# A nanobody against the helical face of a tellurite resistance protein

The surface this nanobody covered was mostly helical. One helix of the target, a tellurite resistance protein from Gammaproteobacteria, offered a run of charged and polar side chains followed by a more hydrophobic stretch. A neighbouring helix and the loop leading into it completed the site.

Target sequence: MKKLDRNAALASWFFYQTYGVDKKVSTPQKLHYLSLLLACAKADGDVSQKEMDYFIGAAFARGCTEEMVEALIESETTIDLSTEVVNFIEVNPNAKKSDVLSLLYSAMQVCAADGTYSTEEVNAIRKISSLLGISKEELQKVEDFFAKELSLKQEARVLFVG

Starting nanobody sequence: EVQLLESGGGEVQPGGSLRLSCAASGFLFRYYPMSWYRQAPGKQREWVSTIDSNGNTEYAESVKGRFTISRDNAKNTLYLQMSSLRAEDTAVYYCAKSPVGLRSKNEEDADYWGQGTLVTVKP

Here is the predicted structure of the unmutated complex.
Amino acid sequence: MKKLDRNAALASWFFYQTYGVDKKVSTPQKLHYLSLLLACAKADGDVSQKEMDYFIGAAFARGCTEEMVEALIESETTIDLSTEVVNFIEVNPNAKKSDVLSLLYSAMQVCAADGTYSTEEVNAIRKISSLLGISKEELQKVEDFFAKELSLKQEARVLFVG
Amino acid sequence: EVQLLESGGGEVQPGGSLRLSCAASGFLFRYYPMSWYRQAPGKQREWVSTIDSNGNTEYAESVKGRFTISRDNAKNTLYLQMSSLRAEDTAVYYCAKSPVGLRSKNEEDADYWGQGTLVTVKP
């Protein structure tokens, strides 16, 4: 019998629930991925409590340990977005375009978690997409997907919460 | 490719009416807030009106009660019905799309713009 691994179980559930796939990612890959997400949320200088709570949940859902999440939160991101993108590329040299598109989608989710979406956060997402070679048209497809998700969440609140 | 194509501009007498249209393509129009801006000669571009994906509207004080923004999601078209037009309404009118969830009156926050349509109200 396999020993239960909570973090592995969460990560498997998260990728299936979110994308309909079985997927595993290495610890360095997820740490640099999440660091870049947090840098987007900090683009206007502050992270709201709702944005931070969303980020923490997203990190645990991807199978991070408490120690990993604490390290991400406690690190000061004085490093600019260009440097964070370089770090992501160095750790993920074989990243597919779909991995980059999912990163941009996750950044939109984190940044919009408190119901507001600052100009600085939008510009950070655009800068990352440009630096990672994603066209404006491809980014628009990601935003369309996110916009549909927001509409479904609104419908779910009406139907299931009242 | 996102495209916004304005039409319906022209010359009109004071007190007259015009209806502007903006045909949108390249994105899922129904999910986005859409706005009208205008730029009078020698002036900064200014916000006129916004309609969100739920149909909620907002207007600049200078046009409240005279202009009506609307959208037809089946035709991917944004409208501005202008009535009781005045000389100070003379401007190039622009259709603008903003990112989902961003409802800003600043022109820097729009990500796509049309080429504009000229409205001239004769003195």

Residues are numbered sequentially along each chain, with no antibody numbering scheme. All structures and binding effects described here were computed, and it would take experiments to confirm them.

In the starting model, the binder's CDR1 loop lay along the target helix from Gln140 to Ser151. Its CDR3 loop met the same helix around Glu143 and reached across to the target's Thr119, Val122 and Arg126. Each mutant was made from the best design so far, called the parent, and compared with it.

## CDR1 along the helix and the middle of CDR3

Scoring alanine in place of the binder's Leu28 suggested essentially unchanged binding to the target. This CDR1 leucine had rested against the target's Asp144 and Lys148, with its backbone hydrogen bonded to Asp144. Alanine kept the interactions with Asp144 but no longer reached Lys148. Elsewhere in the binder, Tyr32 shifted its packing from the target's Glu143 to Asp144, and Val100 lost its backbone hydrogen bond to Glu143. The leucine's extra bulk appeared dispensable, but removing it gained nothing, and the parent stayed.

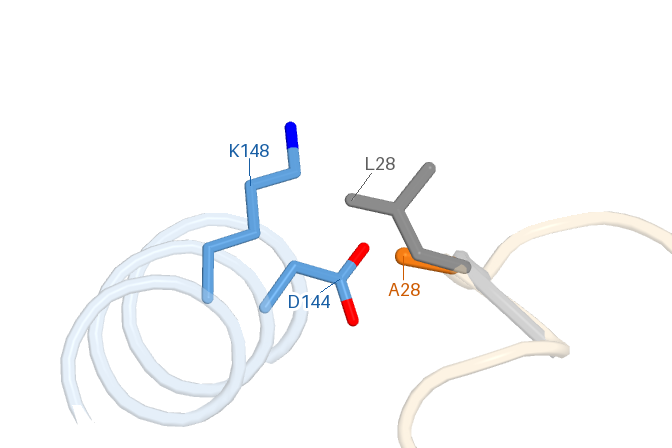
Alanine in place of Leu28, with the old side chain in gray, the new one in orange, and the target's Asp144 and Lys148 in blue. These views use one predicted model apiece and draw its polar contacts as dashes; only those that persist from model to model count as bonds in the text.

The binder carrying asparagine in place of Phe27 was predicted to fall far short of the parent in binding the target. The phenylalanine ring in CDR1 had lain against the target's Gln140. The mutant could not be placed on the target with confidence, so its contacts were unknown. A small polar amide is a poor substitute for a broad aromatic face, and the ring may also have supported the shape of the loop. Phe27 was kept.

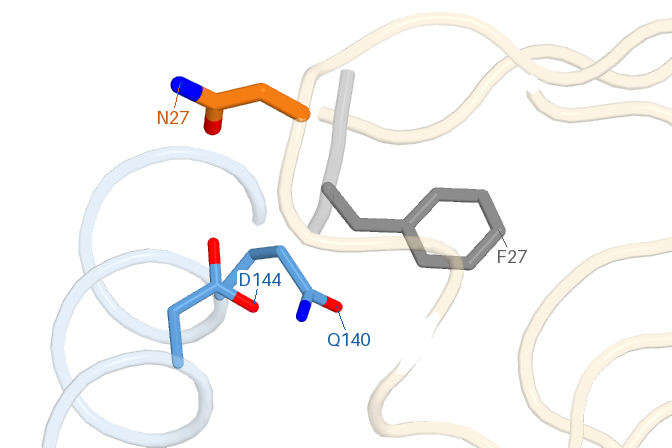
Asparagine in place of Phe27, with the mutant laid onto the parent's pose beside the target's Gln140 and Asp144.

Alanine in place of Leu102, in CDR3, left the binder's modelled hold on the target about as it was. The leucine had only grazed the target's Tyr117, Ser118 and Thr119, and alanine made no consistent contact. Such a light touch probably contributed little in this parent, and the edit was not carried forward.

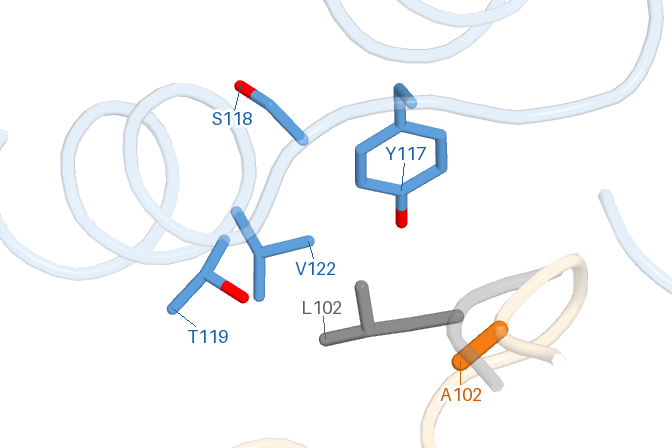
Alanine in place of Leu102, with the target's Tyr117, Ser118, Thr119 and Val122.

Set against the parent, the mutant with valine in place of Leu28 was predicted to bind more weakly. Valine still touched the target's Asp144, but lost both the backbone hydrogen bond to it and the packing against Lys148. Alanine had given up Lys148 without penalty, which made the hydrogen bond the likelier cause. Valine branches close to the backbone and may have nudged CDR1 out of the geometry that bond needed. Leucine stayed.

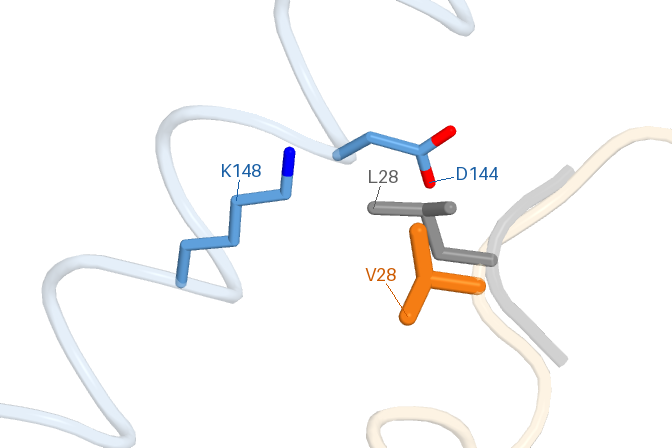
Valine in place of Leu28, near the target's Asp144 and Lys148.

## The polar centre and its hydrophobic neighbour

Evaluating tyrosine in place of the binder's Lys97 pointed to poorer predicted binding. From the base of CDR3, the lysine had made a hydrogen bond to the target's Gln140 and a salt bridge to Glu143. No reliable bound arrangement emerged for the mutant. Tyrosine lacks the positive charge that complements a glutamate, and its stiff ring would probably struggle to follow the path of a flexible lysine. The edit was dropped.

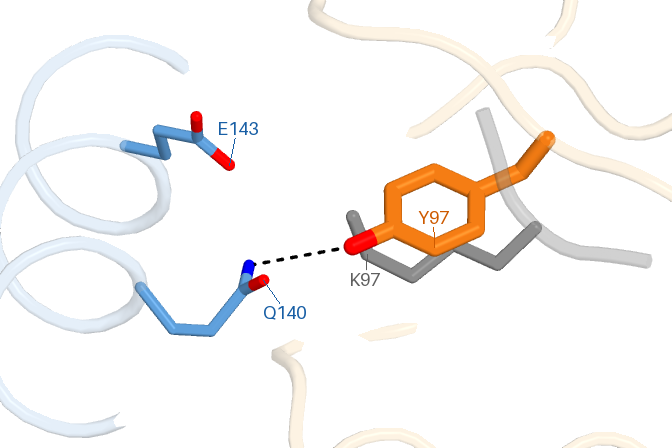
Tyrosine in place of Lys97, with the target's Gln140 and Glu143.

With leucine in place of Gly101, the binder outperformed the parent in computed binding. Glycine, having no side chain, had only brushed the target's Tyr117. Leucine extended from CDR3 to meet the target's Leu150, and farther along the loop the binder's Asp111 gained a backbone hydrogen bond to the target's Lys136. Covering an exposed hydrophobic side chain with another was a plausible source of the gain, though a small adjustment of the loop may have helped. This mutant became the parent.

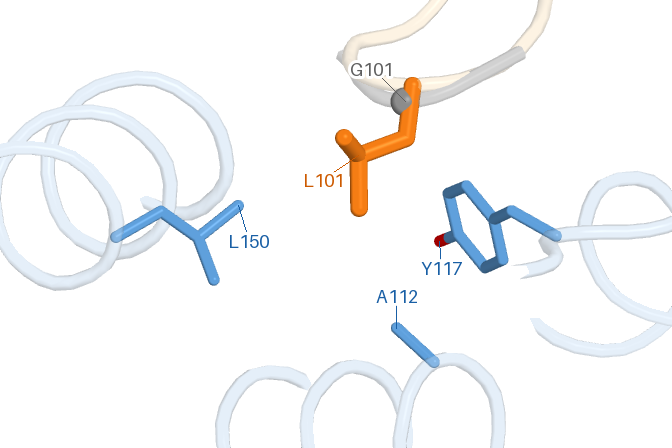
Leucine in place of Gly101, among the target's Ala112, Tyr117 and Leu150.

Arginine in place of Tyr32 left the binder's predicted grip far looser than the parent's. This CDR1 tyrosine had hydrogen bonded to the target's Gln140 and Asp144 and to the backbone of Glu143 and Asp144, while packing against Glu143 and Ala147. The mutant's position on the target was too uncertain to read contacts from. Arginine might seem a natural partner for an acidic patch, but the site apparently depended on a flat ring holding a hydroxyl close to the helix. Tyr32 was retained.

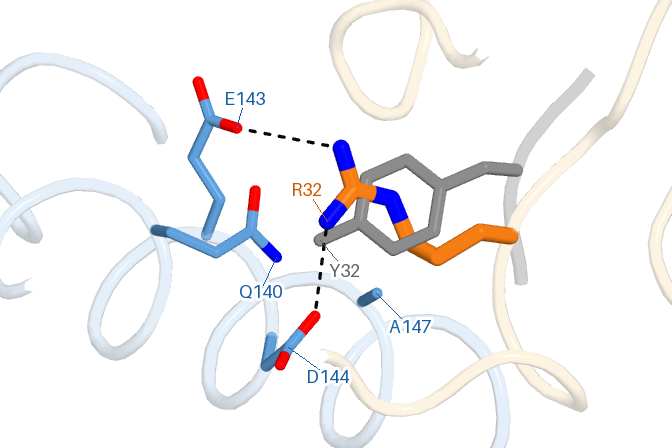
Arginine in place of Tyr32, with the target's Gln140, Glu143, Asp144 and Ala147.

## Along CDR3

Compared with the parent, the mutant with methionine in place of Ala110 was expected to bind more tightly. Neither residue made a lasting contact with the target from this CDR3 position, so the contacts did not explain the result. The longer side chain might have steadied the loop against the rest of the nanobody, but that was only a possibility. Met110 joined Leu101 in the new parent.

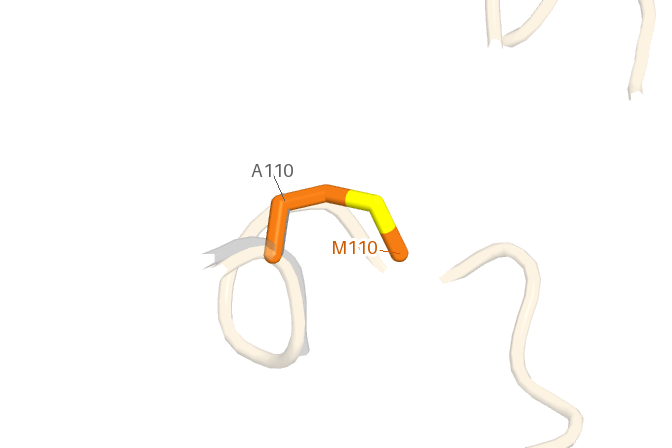
Methionine in place of Ala110, with no target residue close enough to be drawn.

The estimate for glutamate in place of the binder's Asp109 suggested poorer binding. Like aspartate, glutamate touched the target's Thr119 and hydrogen bonded to it. The difference appeared nearby, where the binder's Asp111 lost its backbone hydrogen bond to the target's Lys136. Fitting a longer side chain against the same threonine may have displaced this part of CDR3, even though the charge was conserved. Aspartate stayed.

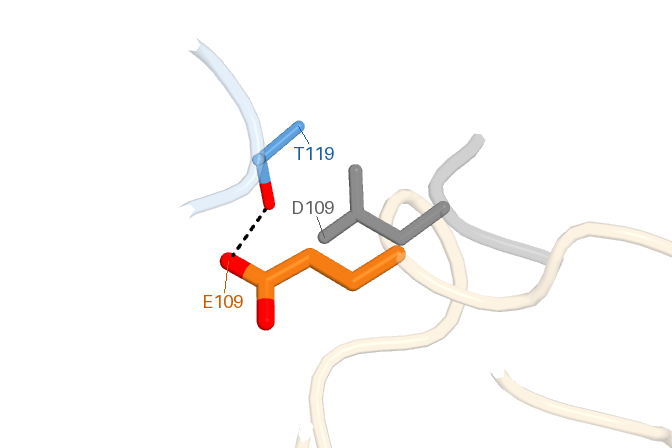
Glutamate in place of Asp109, beside the target's Thr119.

The binder carrying tyrosine in place of Leu101 underperformed the parent by a wide margin in predicted binding. In this parent, the leucine sat against the target's Tyr117 and Leu150. Tyrosine kept Leu150 but traded Tyr117 for the target's Ala112 and Gly115, and the binder's Tyr32 lost its hydrogen bond to the backbone of the target's Glu143. Taken with the earlier glycine result, this suggested a space suited to a medium aliphatic side chain, where a long, rigid ring disturbed the seating of the binder. Leu101 was kept.

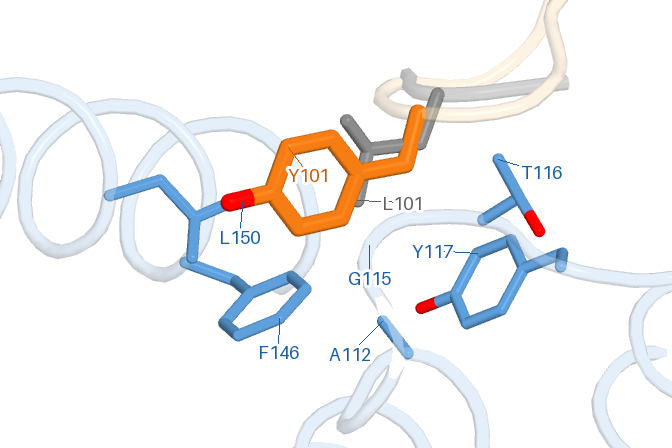
Tyrosine in place of Leu101, with the target's Ala112, Gly115, Thr116, Tyr117, Phe146 and Leu150.

## The CDR1 edge and CDR2

Lysine in place of Leu28 loosened the binder's computed hold relative to the parent. It preserved the backbone hydrogen bond and packing with the target's Asp144, formed no salt bridge there, and lost the contact with Lys148. Alanine had shown the same contacts at no cost in an earlier parent, so these alone did not account for the drop. A positive charge near the target's Lys148 may have been unfavorable. The edit was discarded.

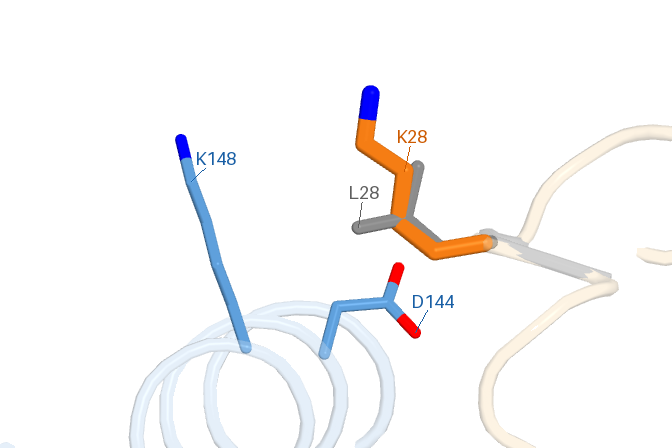
Lysine in place of Leu28, near the target's Asp144 and Lys148.

The mutant with methionine in place of Tyr31 and its parent were predicted to bind about equally well. The CDR1 tyrosine had covered the target's Ala147, Lys148 and Ser151, and methionine kept Ala147 and Ser151. A flexible nonpolar chain seemed able to stand in for the ring, and contact with Lys148 again looked optional. With no gain, the parent kept Tyr31.

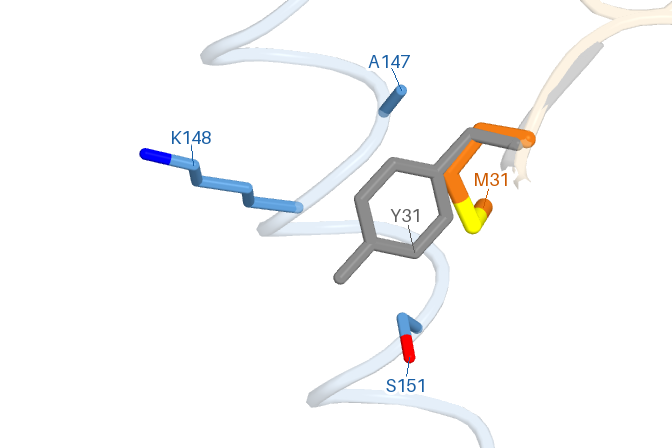
Methionine in place of Tyr31, with the target's Ala147, Lys148 and Ser151.

Scoring lysine in place of the binder's Ser53 suggested little or no change in binding. This CDR2 position had no persistent contact with the target before or after the edit. The added length and charge presumably found no partner within reach, and serine was retained.

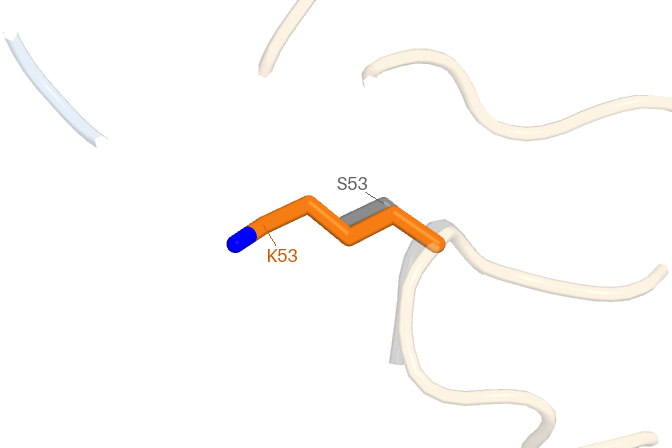
Lysine in place of Ser53, with no target residue near enough to appear.

## The base of CDR3 beside Lys136 of the target

Carrying tryptophan in place of Tyr112, the binder surpassed the parent in modelled binding. The tyrosine had leaned only on the target's Lys136. Tryptophan kept that contact, spread onto Glu137 and added a hydrogen bond to Gln140. Its larger ring system can cover the carbon-rich stems of charged side chains while its ring NH donates a hydrogen bond, a combination that probably suited this polar stretch of helix. Trp112 was carried into the new parent.

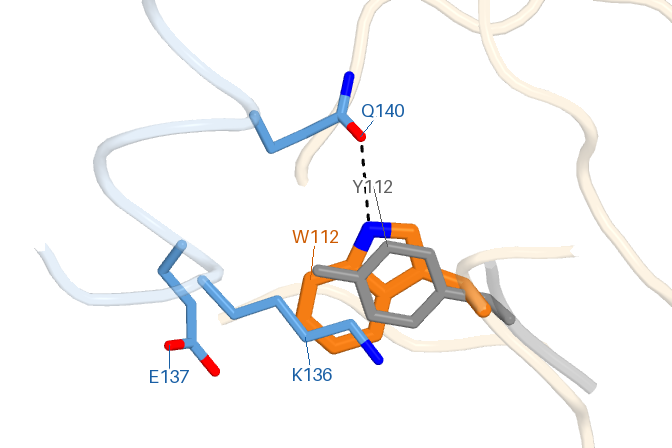
Tryptophan in place of Tyr112, with the target's Lys136, Glu137 and Gln140.

Valine in place of Trp112 left the binder with a much looser predicted hold. The packing against the target's Lys136 and Glu137 disappeared, as did the hydrogen bond to Gln140. The binder's Asp109 and Asp111 also lost their backbone hydrogen bonds to the target's Arg126 and Lys136, respectively, and a new salt bridge from Asp111 to Arg126 did not make up the difference. Valine was probably too short to reach the helix and keep this end of the loop seated. Tryptophan stayed.

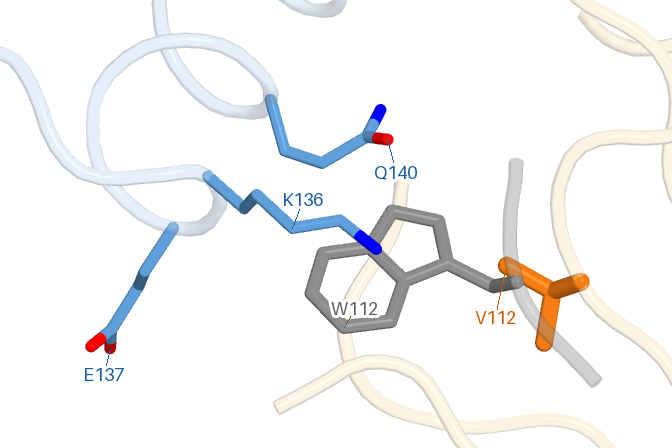
Valine in place of Trp112, with the target's Lys136, Glu137 and Gln140.

## The interface as a whole

The best design combined leucine in place of Gly101, methionine in place of Ala110 and tryptophan in place of Tyr112, all in CDR3. It was predicted to bind far better than the starting nanobody, and its interface was modelled with confidence.

Final nanobody sequence: EVQLLESGGGEVQPGGSLRLSCAASGFLFRYYPMSWYRQAPGKQREWVSTIDSNGNTEYAESVKGRFTISRDNAKNTLYLQMSSLRAEDTAVYYCAKSPVLLRSKNEEDMDWWGQGTLVTVKP

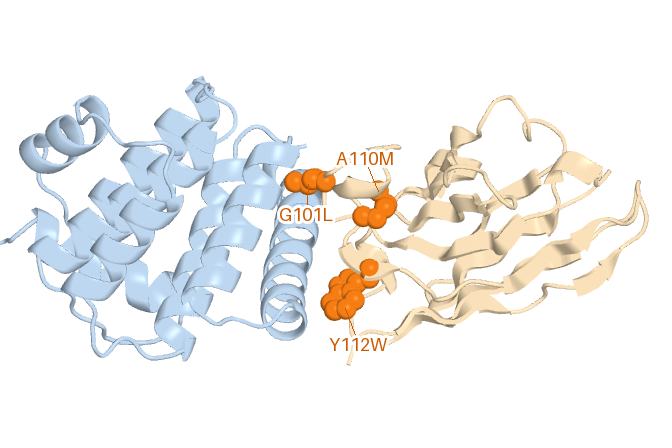
The whole final complex, with the target in pale blue, the binder in pale orange, and the side chains that differ from the start as orange spheres.

The predictions favored a binder anchored on the target's Gln140, Glu143 and Asp144. On the binder, that meant an aromatic ring at position 27, a tyrosine at 32 for both packing and hydrogen bonding, and a positively charged lysine at 97. Around that centre, they favored a medium aliphatic side chain at 101 against the target's Tyr117 and Leu150, and a large aromatic hydrogen bond donor at 112 against Lys136, Glu137 and Gln140. They also preferred the shorter acid, aspartate, at binder position 109, and methionine at 110 for reasons the contacts did not reveal.

Binder positions 31, 53 and 102 tolerated the substitutions tried, and position 28 accepted alanine as well as leucine. The edits to avoid, by these predictions, were valine or lysine at 28, a bulky tyrosine at 101, a longer acid at 109, a small side chain at 112, and replacements that gave up the ring of Phe27 or Tyr32 or the charge of Lys97.